# Refining an antibody against a Streptomyces DUF7739 protein

The target is a DUF7739 domain-containing protein from Streptomyces.

Target sequence: MSSWSISHGTSEGGRLHCAYGSTAVLARHLAHVLSAADWRSIKWVFDRPRGAPFAVADTAASRIADVLYRACGHELMPEVWAVMAYDLAVTADRAAGSREPWTWT

Starting antibody Fv, numbered sequentially along each chain: VH: EVKLVESGGGLVKPGGSLKLSCTASGISIIYKQMSWVRQIPEKRLEWVASINVIGRPYYPDSVKGRFTISRDNVRNILYLQMSSLRSEDTALYYCARGIGFGYWGQGTLVTVSS VL: DIVMTQAAFSNPVTLGTSASISCRSTKSIDESNIYSDFYWYLQKPGQSPQLLIYQISKRVSGVPDRFSSSGSGTDFTLRISRVEAEDVGVYYCAQEYGYTTTFGGGTKLEIK

Predicted starting complex, target first:
Amino acid sequence: MSSWSISHGTSEGGRLHCAYGSTAVLARHLAHVLSAADWRSIKWVFDRPRGAPFAVADTAASRIADVLYRACGHELMPEVWAVMAYDLAVTADRAAGSREPWTWT
Amino acid sequence: EVKLVESGGGLVKPGGSLKLSCTASGISIIYKQMSWVRQIPEKRLEWVASINVIGRPYYPDSVKGRFTISRDNVRNILYLQMSSLRSEDTALYYCARGIGFGYWGQGTLVTVSS
Amino acid sequence: DIVMTQAAFSNPVTLGTSASISCRSTKSIDESNIYSDFYWYLQKPGQSPQLLIYQISKRVSGVPDRFSSSGSGTDFTLRISRVEAEDVGVYYCAQEYGYTTTFGGGTKLEIK
């Protein structure tokens, strides 16, 4: 298992696949461009053990999506990582909007 | 080369309306917050509008209800619709890219005068 | 409402010496319940503003290391070691609080 499969609910058609290495690099860029408070609020998601599935409540997913949108819009965020942050934010935003858990498996 | 070019400034009477444009080239605006910042004569800078990557706008109280920021991500253009203009709105209007205003255009002059 | 205060002029400096520019805010940047950030900009004569410093002390790529910035709470300082002629211009501080940004009035760097 070399990647996270990220979605809301149980839909297989809505999954985002992120290599473990890519999420680690994204986390470094997030830490660089976010305020210390914003980074602390989402760091725990990126600190999860590889291959250990978890779920995030819809309300927490809403807050994480807002932080990720701020990061991807930051002028100093490289475009490749801005796209990844945006795609990730959309999955969390969908979970919040559907009132379903945001899941990483 | 990344470039922001503002246009649409001009002379307008108090109570009038004007629409500013900012054309971006060399990079897409789809993943960036975009903003308008104005420079009032002499030195003062004032933030007047931002629009985030999902299209949510933000304004200071000084322009709320009178100015509308919008974006066309396909054409790579940022807009500022200004209405109920006042003499206090006379300024050089800059387009700025990103949170933290990392890149600025050269500005377009708006003059509100009888 | 946030007010950012700067002196209109720096103390004049000799080329090659150090300058300091101060900024004071009426709202502490340390409030943990609202996103907040602090920036420095330089506007050289006849040019648009350019971002120098973000997150209080981080230099934008390409900004020389003779520029440094520090501060916390409501008080912030930009220091320029070994001032060069190209450093002439107006320096603006700004605070982002929530989704709003407020600029200081600017400080003109003067060379003796």
């Amino acid at each position: 298992m070399s990647s996270w499969s990220i979605s809301h609910g149980t839909s297989e058609g809505g999954r985002l696949h992120c290599a473990y290495g890519s999420t680690a690099v994204l986390a470094r860029h997030l830490a660089h461009v976010l305020s210390a408070a914003d980074w602390r609020s989402i760091k725990w998601v990126f600190d999860r053990p590889r291959g250990a599935p978890f779920a995030v409540a819809d309300t927490a997913a809403s807050r994480i999506a807002d932080v990720l949108y701020r990061a991807c819009g930051h002028e100093l965020m490289p475009e490749v990582w801005a796209v990844m942050a945006y795609d990730l934010a959309v999955t969390a935003d969908r979970a919040a909007g559907s009132r379903e858990p945001w899941t990483w498996t | 080369e990344v470039k922001l070019v503002e246009s649409g400034g001009g002379l307008v009477k108090p109570g009038g309306s004007l629409k500013l444009s900012c054309t971006a080239s060399g990079i897409s605006i789809i993943y960036k917050q975009m903003s308008w910042v104005r420079q009032i004569p002499e030195k003062r800078l004032e933030w007047v509008a931002s629009i985030n990557v999902i299209g949510r706008p933000y304004y200071p109280d000084s322009v709320k209800g009178r100015f509308t920021i919008s974006r066309d991500n396909v054409r790579n253009i940022l807009y500022l619709q200004m209405s109920s203009l006042r003499s206090e709105d006379t300024a050089l209007y800059y387009c700025a890219r990103g949170i933290g205003f990392g890149y600025w255009g050269q500005g377009t002059l708006v003059t509100v005068s009888s | 409402d946030i007010v950012m205060t700067q002196a209109a002029f720096s103390n004049p400096v000799t080329l090659g010496t150090s300058a300091s520019i101060s900024c004071r805010s009426t709202k502490s940047i340390d409030e943990s319940n609202i996103y907040s950030d602090f920036y420095w900009y330089l506007q050289k004569p006849g040019q648009s503003p350019q971002l120098l410093i973000y997150q209080i002390s981080k230099r934008v790529s390409g900004v020389p290391d003779r520029f440094s910035s520090s501060g916390s709470g409501t008080d912030f300082t930009l220091r320029i070691s070994r001032v060069e002629a190209e450093d002439v211009g107006v320096y603006y501080c700004a605070q982002e609080y929530g989704y709003t940004t407020t600029f200081g009035g600017g400080t003109k760097l003067e060379i003796k």

All structures and outcomes here are computed predictions, and real binding may differ.

## The first light and heavy loops

The first mutant is light N33->D/I34->M/S36->Y, in CDR-L1. Of the old residues, only S36 reaches the target, grazing its S35. Following these mutations, predicted binding is reduced, so the starting design remains the parent sequence. The mutant cannot be placed reliably on the target, leaving the cause unclear.

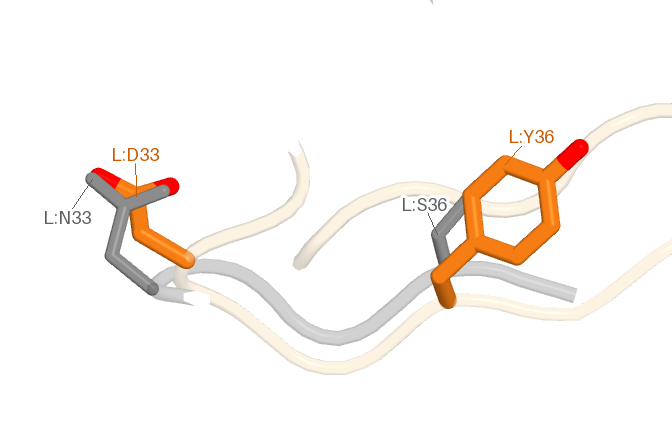
Light S36->Y and N33->D, with old side chains gray and new ones orange; target residues, blue in close-ups, are too distant to appear. The close-ups each come from a single predicted structure, whose polar contacts are dashed; the text counts only contacts that most of the models share.

Heavy Q33->F replaces a CDR-H1 glutamine that brushes target G73. The modelled complex binds far less tightly than that of the parent sequence. Its geometry is uncertain, but a rigid ring may not fit so near the target backbone.

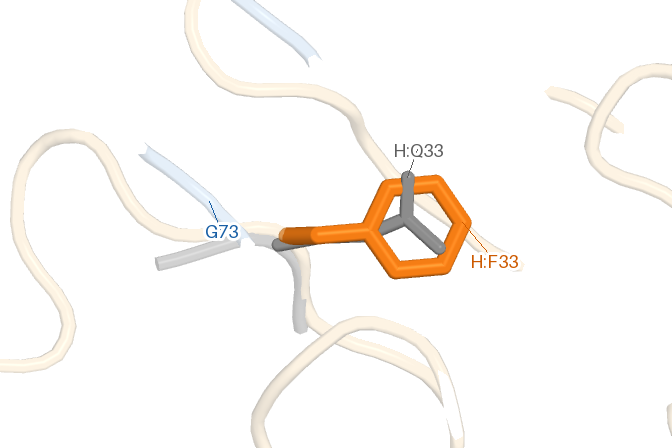
Heavy Q33->F, overlaid on the earlier pose, beside target G73.

Next comes heavy K32->M/Y103->A with light Y35->N. Heavy K32 hydrogen-bonds to the backbone of target H74 and M77, heavy Y103 skims target E75, and light Y35 rests against target S35, D38 and R70. Here's the deal with this mutant: it is expected to bind far worse. No dependable pose emerges. Methionine cannot supply lysine's hydrogen bonds, though losing either tyrosine could also matter.

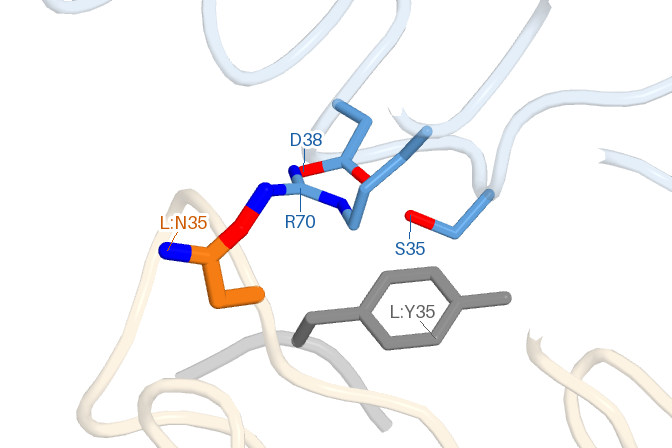
Light Y35->N with target S35, D38 and R70.

Heavy Y31->L changes a ring that lies against target V83 and Y86. After this mutation, predicted binding drops sharply. The new contacts are unresolved, but the result suggests that this patch needs a broad aromatic surface, which leucine lacks despite being hydrophobic.

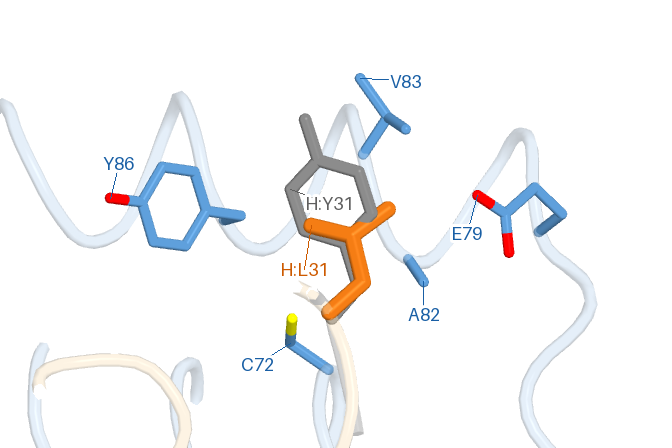
Heavy Y31->L among target C72, E79, A82, V83 and Y86.

Heavy I27->G arrives with light Y35->M/K58->R. Heavy I27 grazes target E79, light Y35 covers target S35, D38 and R70, and light K58 hydrogen-bonds to the backbone of target H32. This complex is predicted to be less tight than the parent's. With three mutations and no trustworthy pose, the cause stays open.

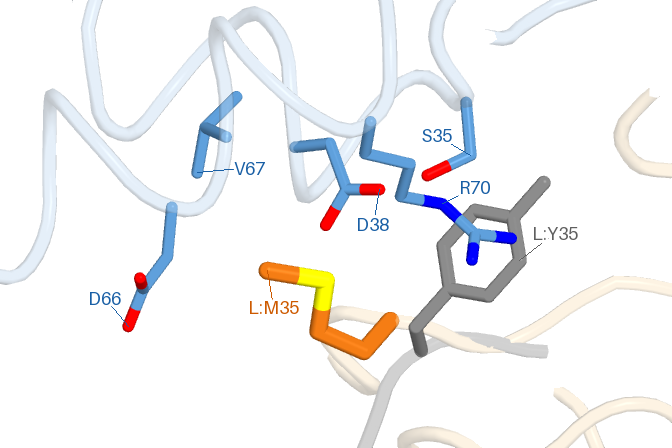
Light Y35->M with target S35, D38, D66, V67 and R70.

Heavy Y31->V/R97->H with light K58->R alters, respectively, the packing on target V83 and Y86, a salt bridge to target E75, and the bond to target H32. The upshot is much worse computed binding, with no settled pose. Losing the ring and swapping arginine for a shorter, mostly neutral histidine are both plausible causes.

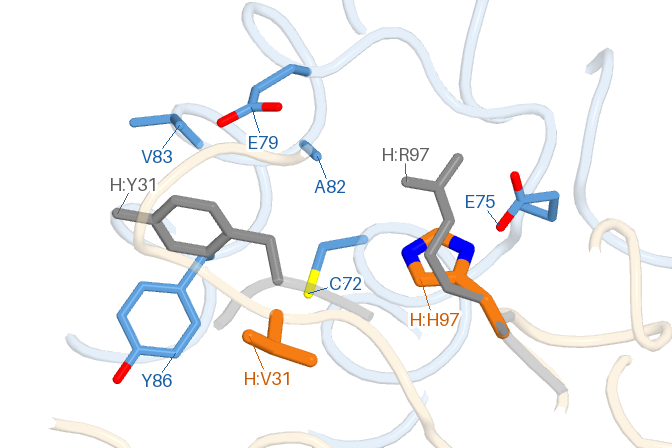
Heavy Y31->V/R97->H, overlaid on the earlier pose, near target C72, E75, V83 and Y86.

Heavy I30->K with light N33->D/I34->M changes three residues that make no lasting contact with the target. Following these mutations, predicted binding is enhanced, and the mutant becomes the parent sequence. Light M34 nestles against target A37, D38 and S41, and light Y35 gains a backbone hydrogen bond to target D38. Light D33 only grazes the target, and heavy K30 still has no steady contact. Flexible methionine may help seat the loop, but both light mutations were also in the first mutant, so context evidently matters.

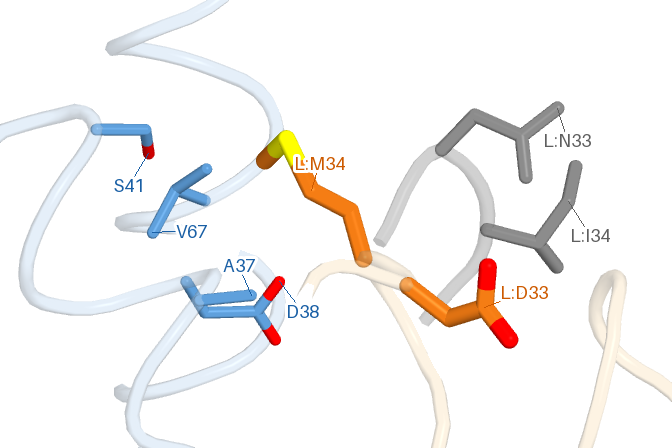
Light I34->M/N33->D with target A37, D38, S41 and V67.

## The loops along the target's helices

Heavy I54->E, in CDR-H2, changes a residue that leans on target Y69. The modelled complex binds more tightly than the parent's, and the mutation is kept. Glutamate retains that packing but sits near target D66 and D93, where like charges should repel. The contacts do not explain the gain.

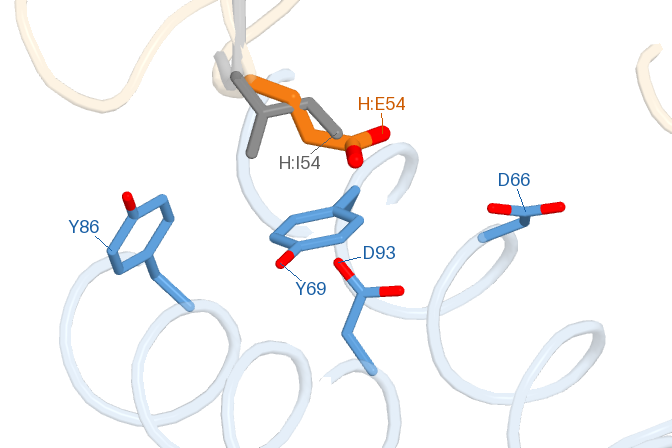
Heavy I54->E with target D66, Y69, Y86 and D93.

Heavy Q33->V/I99->V comes with light D33->L. Heavy Q33 shares a backbone hydrogen bond with target G73. Heavy I99 bonds likewise to target G73 and E75 while covering R70, G73 and H74, and light D33 brushes target S35 and A37. So here's the verdict: predicted binding is far worse. The backbone bonds survive, but heavy V99 no longer reaches target R70. That lost packing may contribute, although the mutation is never tested alone.

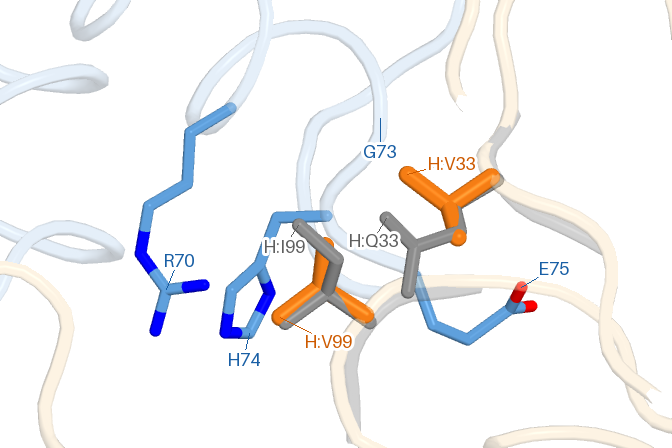
Heavy I99->V/Q33->V with target R70, G73, H74 and E75.

Heavy Y31->L/G102->A is paired with light Y35->Q. In the parent sequence, heavy Y31 contacts target C72, V83 and Y86, and heavy G102 skims target E75. Light Y35 lies against target V67 and R70, with a backbone hydrogen bond to D38. With these mutations, computed binding falls steeply and no reliable pose remains. Heavy Y31->L was already costly alone and could account for this.

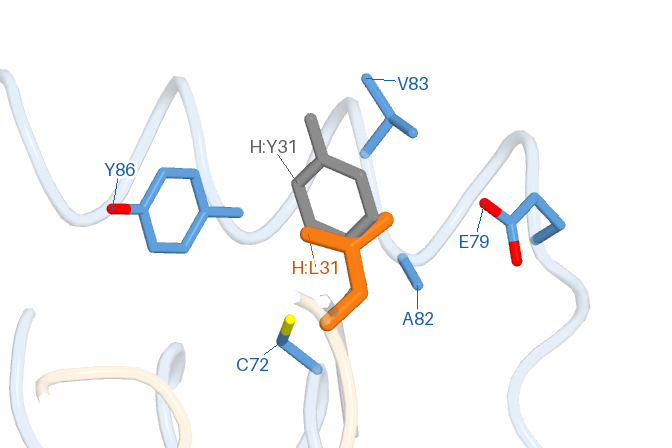
Heavy Y31->L beside target C72, E79, A82, V83 and Y86.

Light M34->G removes the side chain lying on target A37, D38 and S41. The complex is predicted to bind far less tightly than the parent's. Glycine makes no steady contact, and the damage spreads: light Y35 loses its bond to target D38 and its packing on V67, while light E96 loses a salt bridge to target R70. Methionine probably holds its neighbors in position as well as making contacts itself.

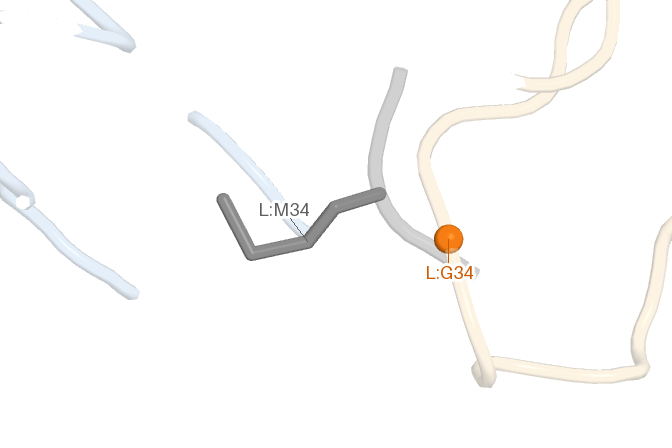
Light M34->G, with the earlier antibody overlaid on the new pose and no target residue near enough to draw.

## The light framework near target H32 and L76

Light Y54->D changes a framework tyrosine that hydrogen-bonds to target H32 and rests on L76. Here's how it shakes out: the mutant is expected to bind far worse. Aspartate bonds to target H74 and still touches L76, while light M34 loses its packing on target D38. A small, charged group is probably a poor substitute for a ring beside leucine.

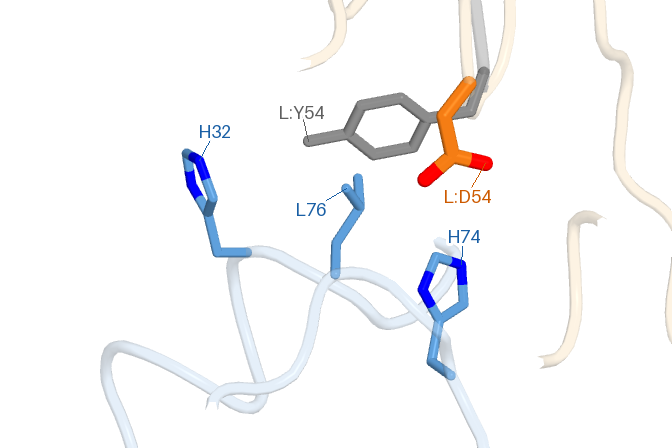
Light Y54->D with target H32, H74 and L76.

Light Y54->F takes only the hydroxyl from that same tyrosine. Following this mutation, predicted binding is enhanced, giving a new parent sequence. The hydrogen bond to target H32 disappears, as does packing between heavy Y103 and target E75, but the ring now fits against target H32, H74 and L76. Together, the two substitutions suggest that aromatic packing matters more here than a hydrogen bond.

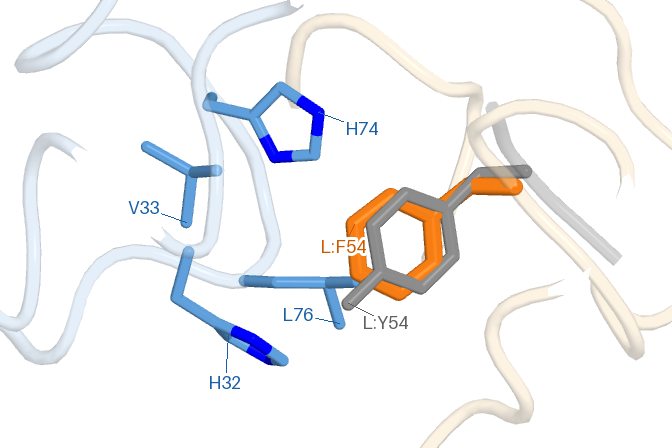
Light Y54->F with target H32, V33, H74 and L76.

## Around target D66, R70 and E75

Heavy E54->I comes with light I29->F/Y35->F. Heavy E54 touches target Y69, light I29 has no steady contact, and light Y35 meets target D38, V67 and R70. The modelled complex binds about as tightly as the parent's, so nothing is carried forward. Heavy I54 still touches target Y69, and light F35 adds packing on target D38 and D66. The mutations may each be neutral or may offset one another.

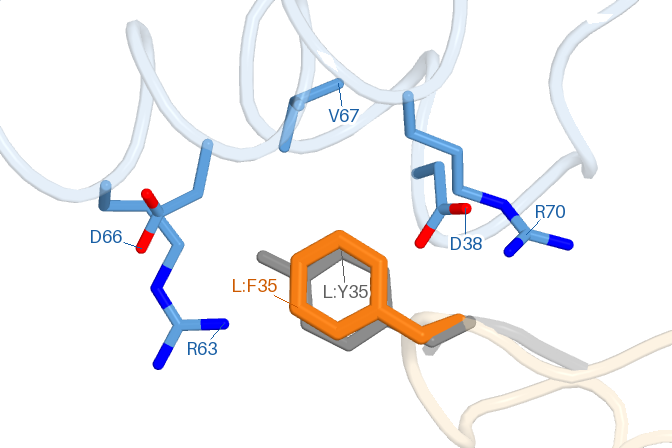
Light Y35->F with target D38, R63, D66, V67 and R70.

Light E31->D/Y35->F/S36->Y changes that tyrosine alongside E31, which has a backbone hydrogen bond to target R40, and S36, which grazes target S35 and R70. Here's the deal: the mutant is predicted to bind better and becomes the parent sequence. Light D31 keeps the bond, light Y36 remains peripheral, and light F35 again adds packing on target D38 and D66. Light Y99 now meets target R70, while light Q55 trades hydrogen bonds to the backbone of target H32, V33 and L34 for packing on S35. The light chain seems to settle differently, and no single mutation can claim the gain.

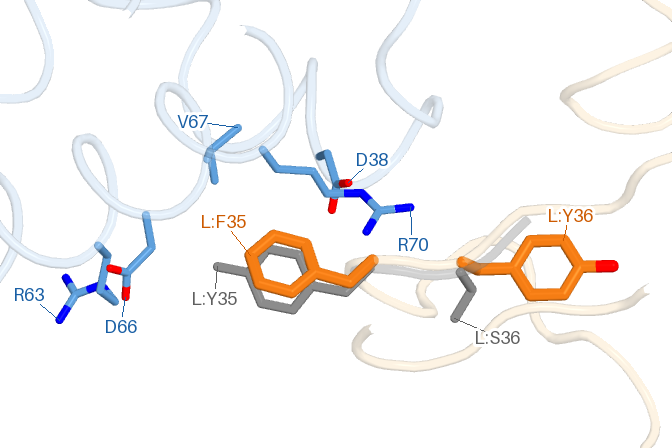
Light Y35->F/S36->Y with target D38, R63, D66, V67 and R70.

Heavy I27->V/G102->K with light D33->R changes three glancing contacts: with target E79, with E75, and with S35 and A37, respectively. After these mutations, predicted binding is greatly reduced. Heavy K102 presses on target E75 and L76, and heavy K32 and Y103 also gain packing on E75. Meanwhile, light R33 brushes target D38, light D31 loses its bond to target R40, and light M34 slips off target A37. Added bulk or charge on either chain may displace CDR-L1.

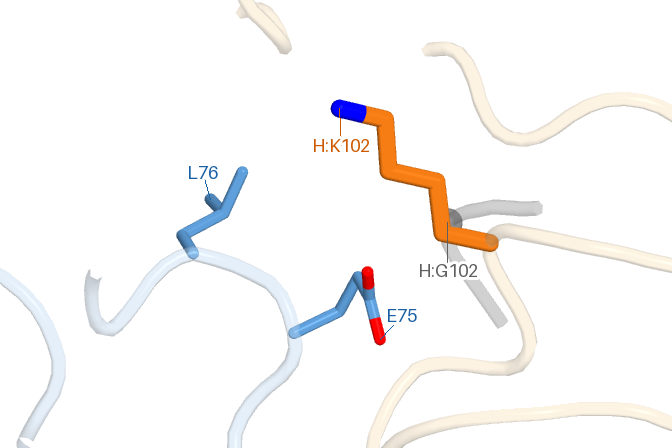
Heavy G102->K with target E75 and L76.

Heavy E54->R reverses the charge of the residue resting on target Y69, near D66 and D93. The complex is predicted to bind about as tightly as the parent's, and glutamate stays. Arginine keeps the packing and forms salt bridges to both aspartates, while light M34 loses contact with target S41. Since isoleucine, glutamate and arginine are all accommodated, charge pairing appears to be a poor guide here.

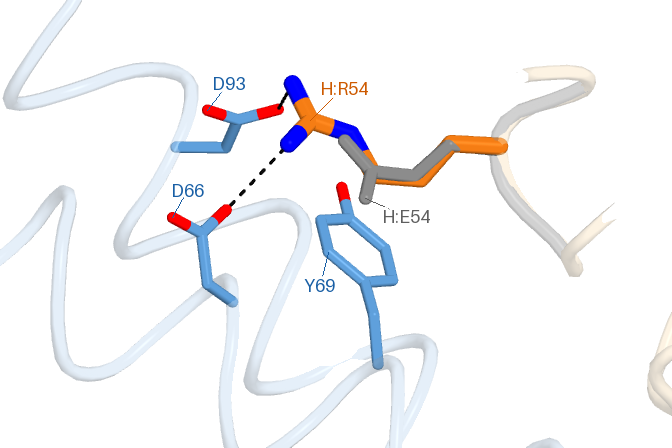
Heavy E54->R with target D66, Y69 and D93.

## The whole interface

The best design carries heavy I30->K/I54->E and light E31->D/N33->D/I34->M/Y35->F/S36->Y/Y54->F. It has a confidently modelled interface and is predicted to bind far better than the starting antibody.

Its sequence: VH: EVKLVESGGGLVKPGGSLKLSCTASGISIKYKQMSWVRQIPEKRLEWVASINVEGRPYYPDSVKGRFTISRDNVRNILYLQMSSLRSEDTALYYCARGIGFGYWGQGTLVTVSS VL: DIVMTQAAFSNPVTLGTSASISCRSTKSIDDSDMFYDFYWYLQKPGQSPQLLIFQISKRVSGVPDRFSSSGSGTDFTLRISRVEAEDVGVYYCAQEYGYTTTFGGGTKLEIK

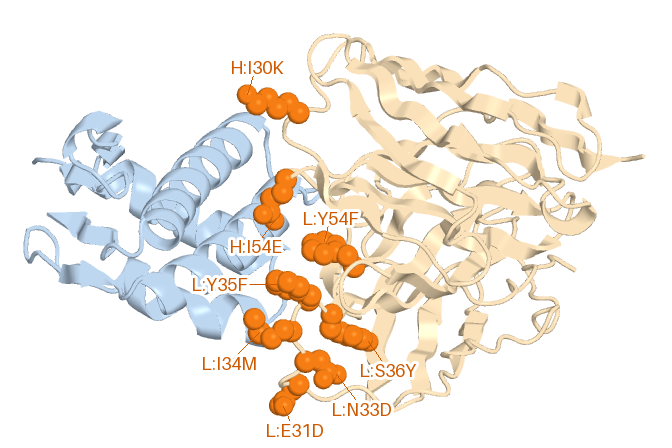
The final complex, with the target pale blue, the antibody pale orange and the mutated side chains as orange spheres.

The predictions most clearly favor three side chains: tyrosine at heavy 31 against target C72, V83 and Y86; methionine at light 34 against target A37, D38 and S41; and phenylalanine at light 54 against target H32, H74 and L76.

On the weaker evidence of combined mutations, they also favor an aromatic ring at light 35 and isoleucine at heavy 99, both reaching target R70. The same goes for lysines at heavy 32 and light 58, which bond to the target backbone, and arginine at heavy 97, which pairs with target E75. Heavy 54 is more permissive, and salt bridges there bring no clear predicted benefit.

The predictions disfavor shrinking the main packing residues, putting aspartate at light 54 or phenylalanine at heavy 33, and possibly enlarging heavy G102. Overall, they reward close aromatic and hydrophobic packing that keeps CDR-L1 seated and leaves the heavy chain's bonds to the target backbone intact.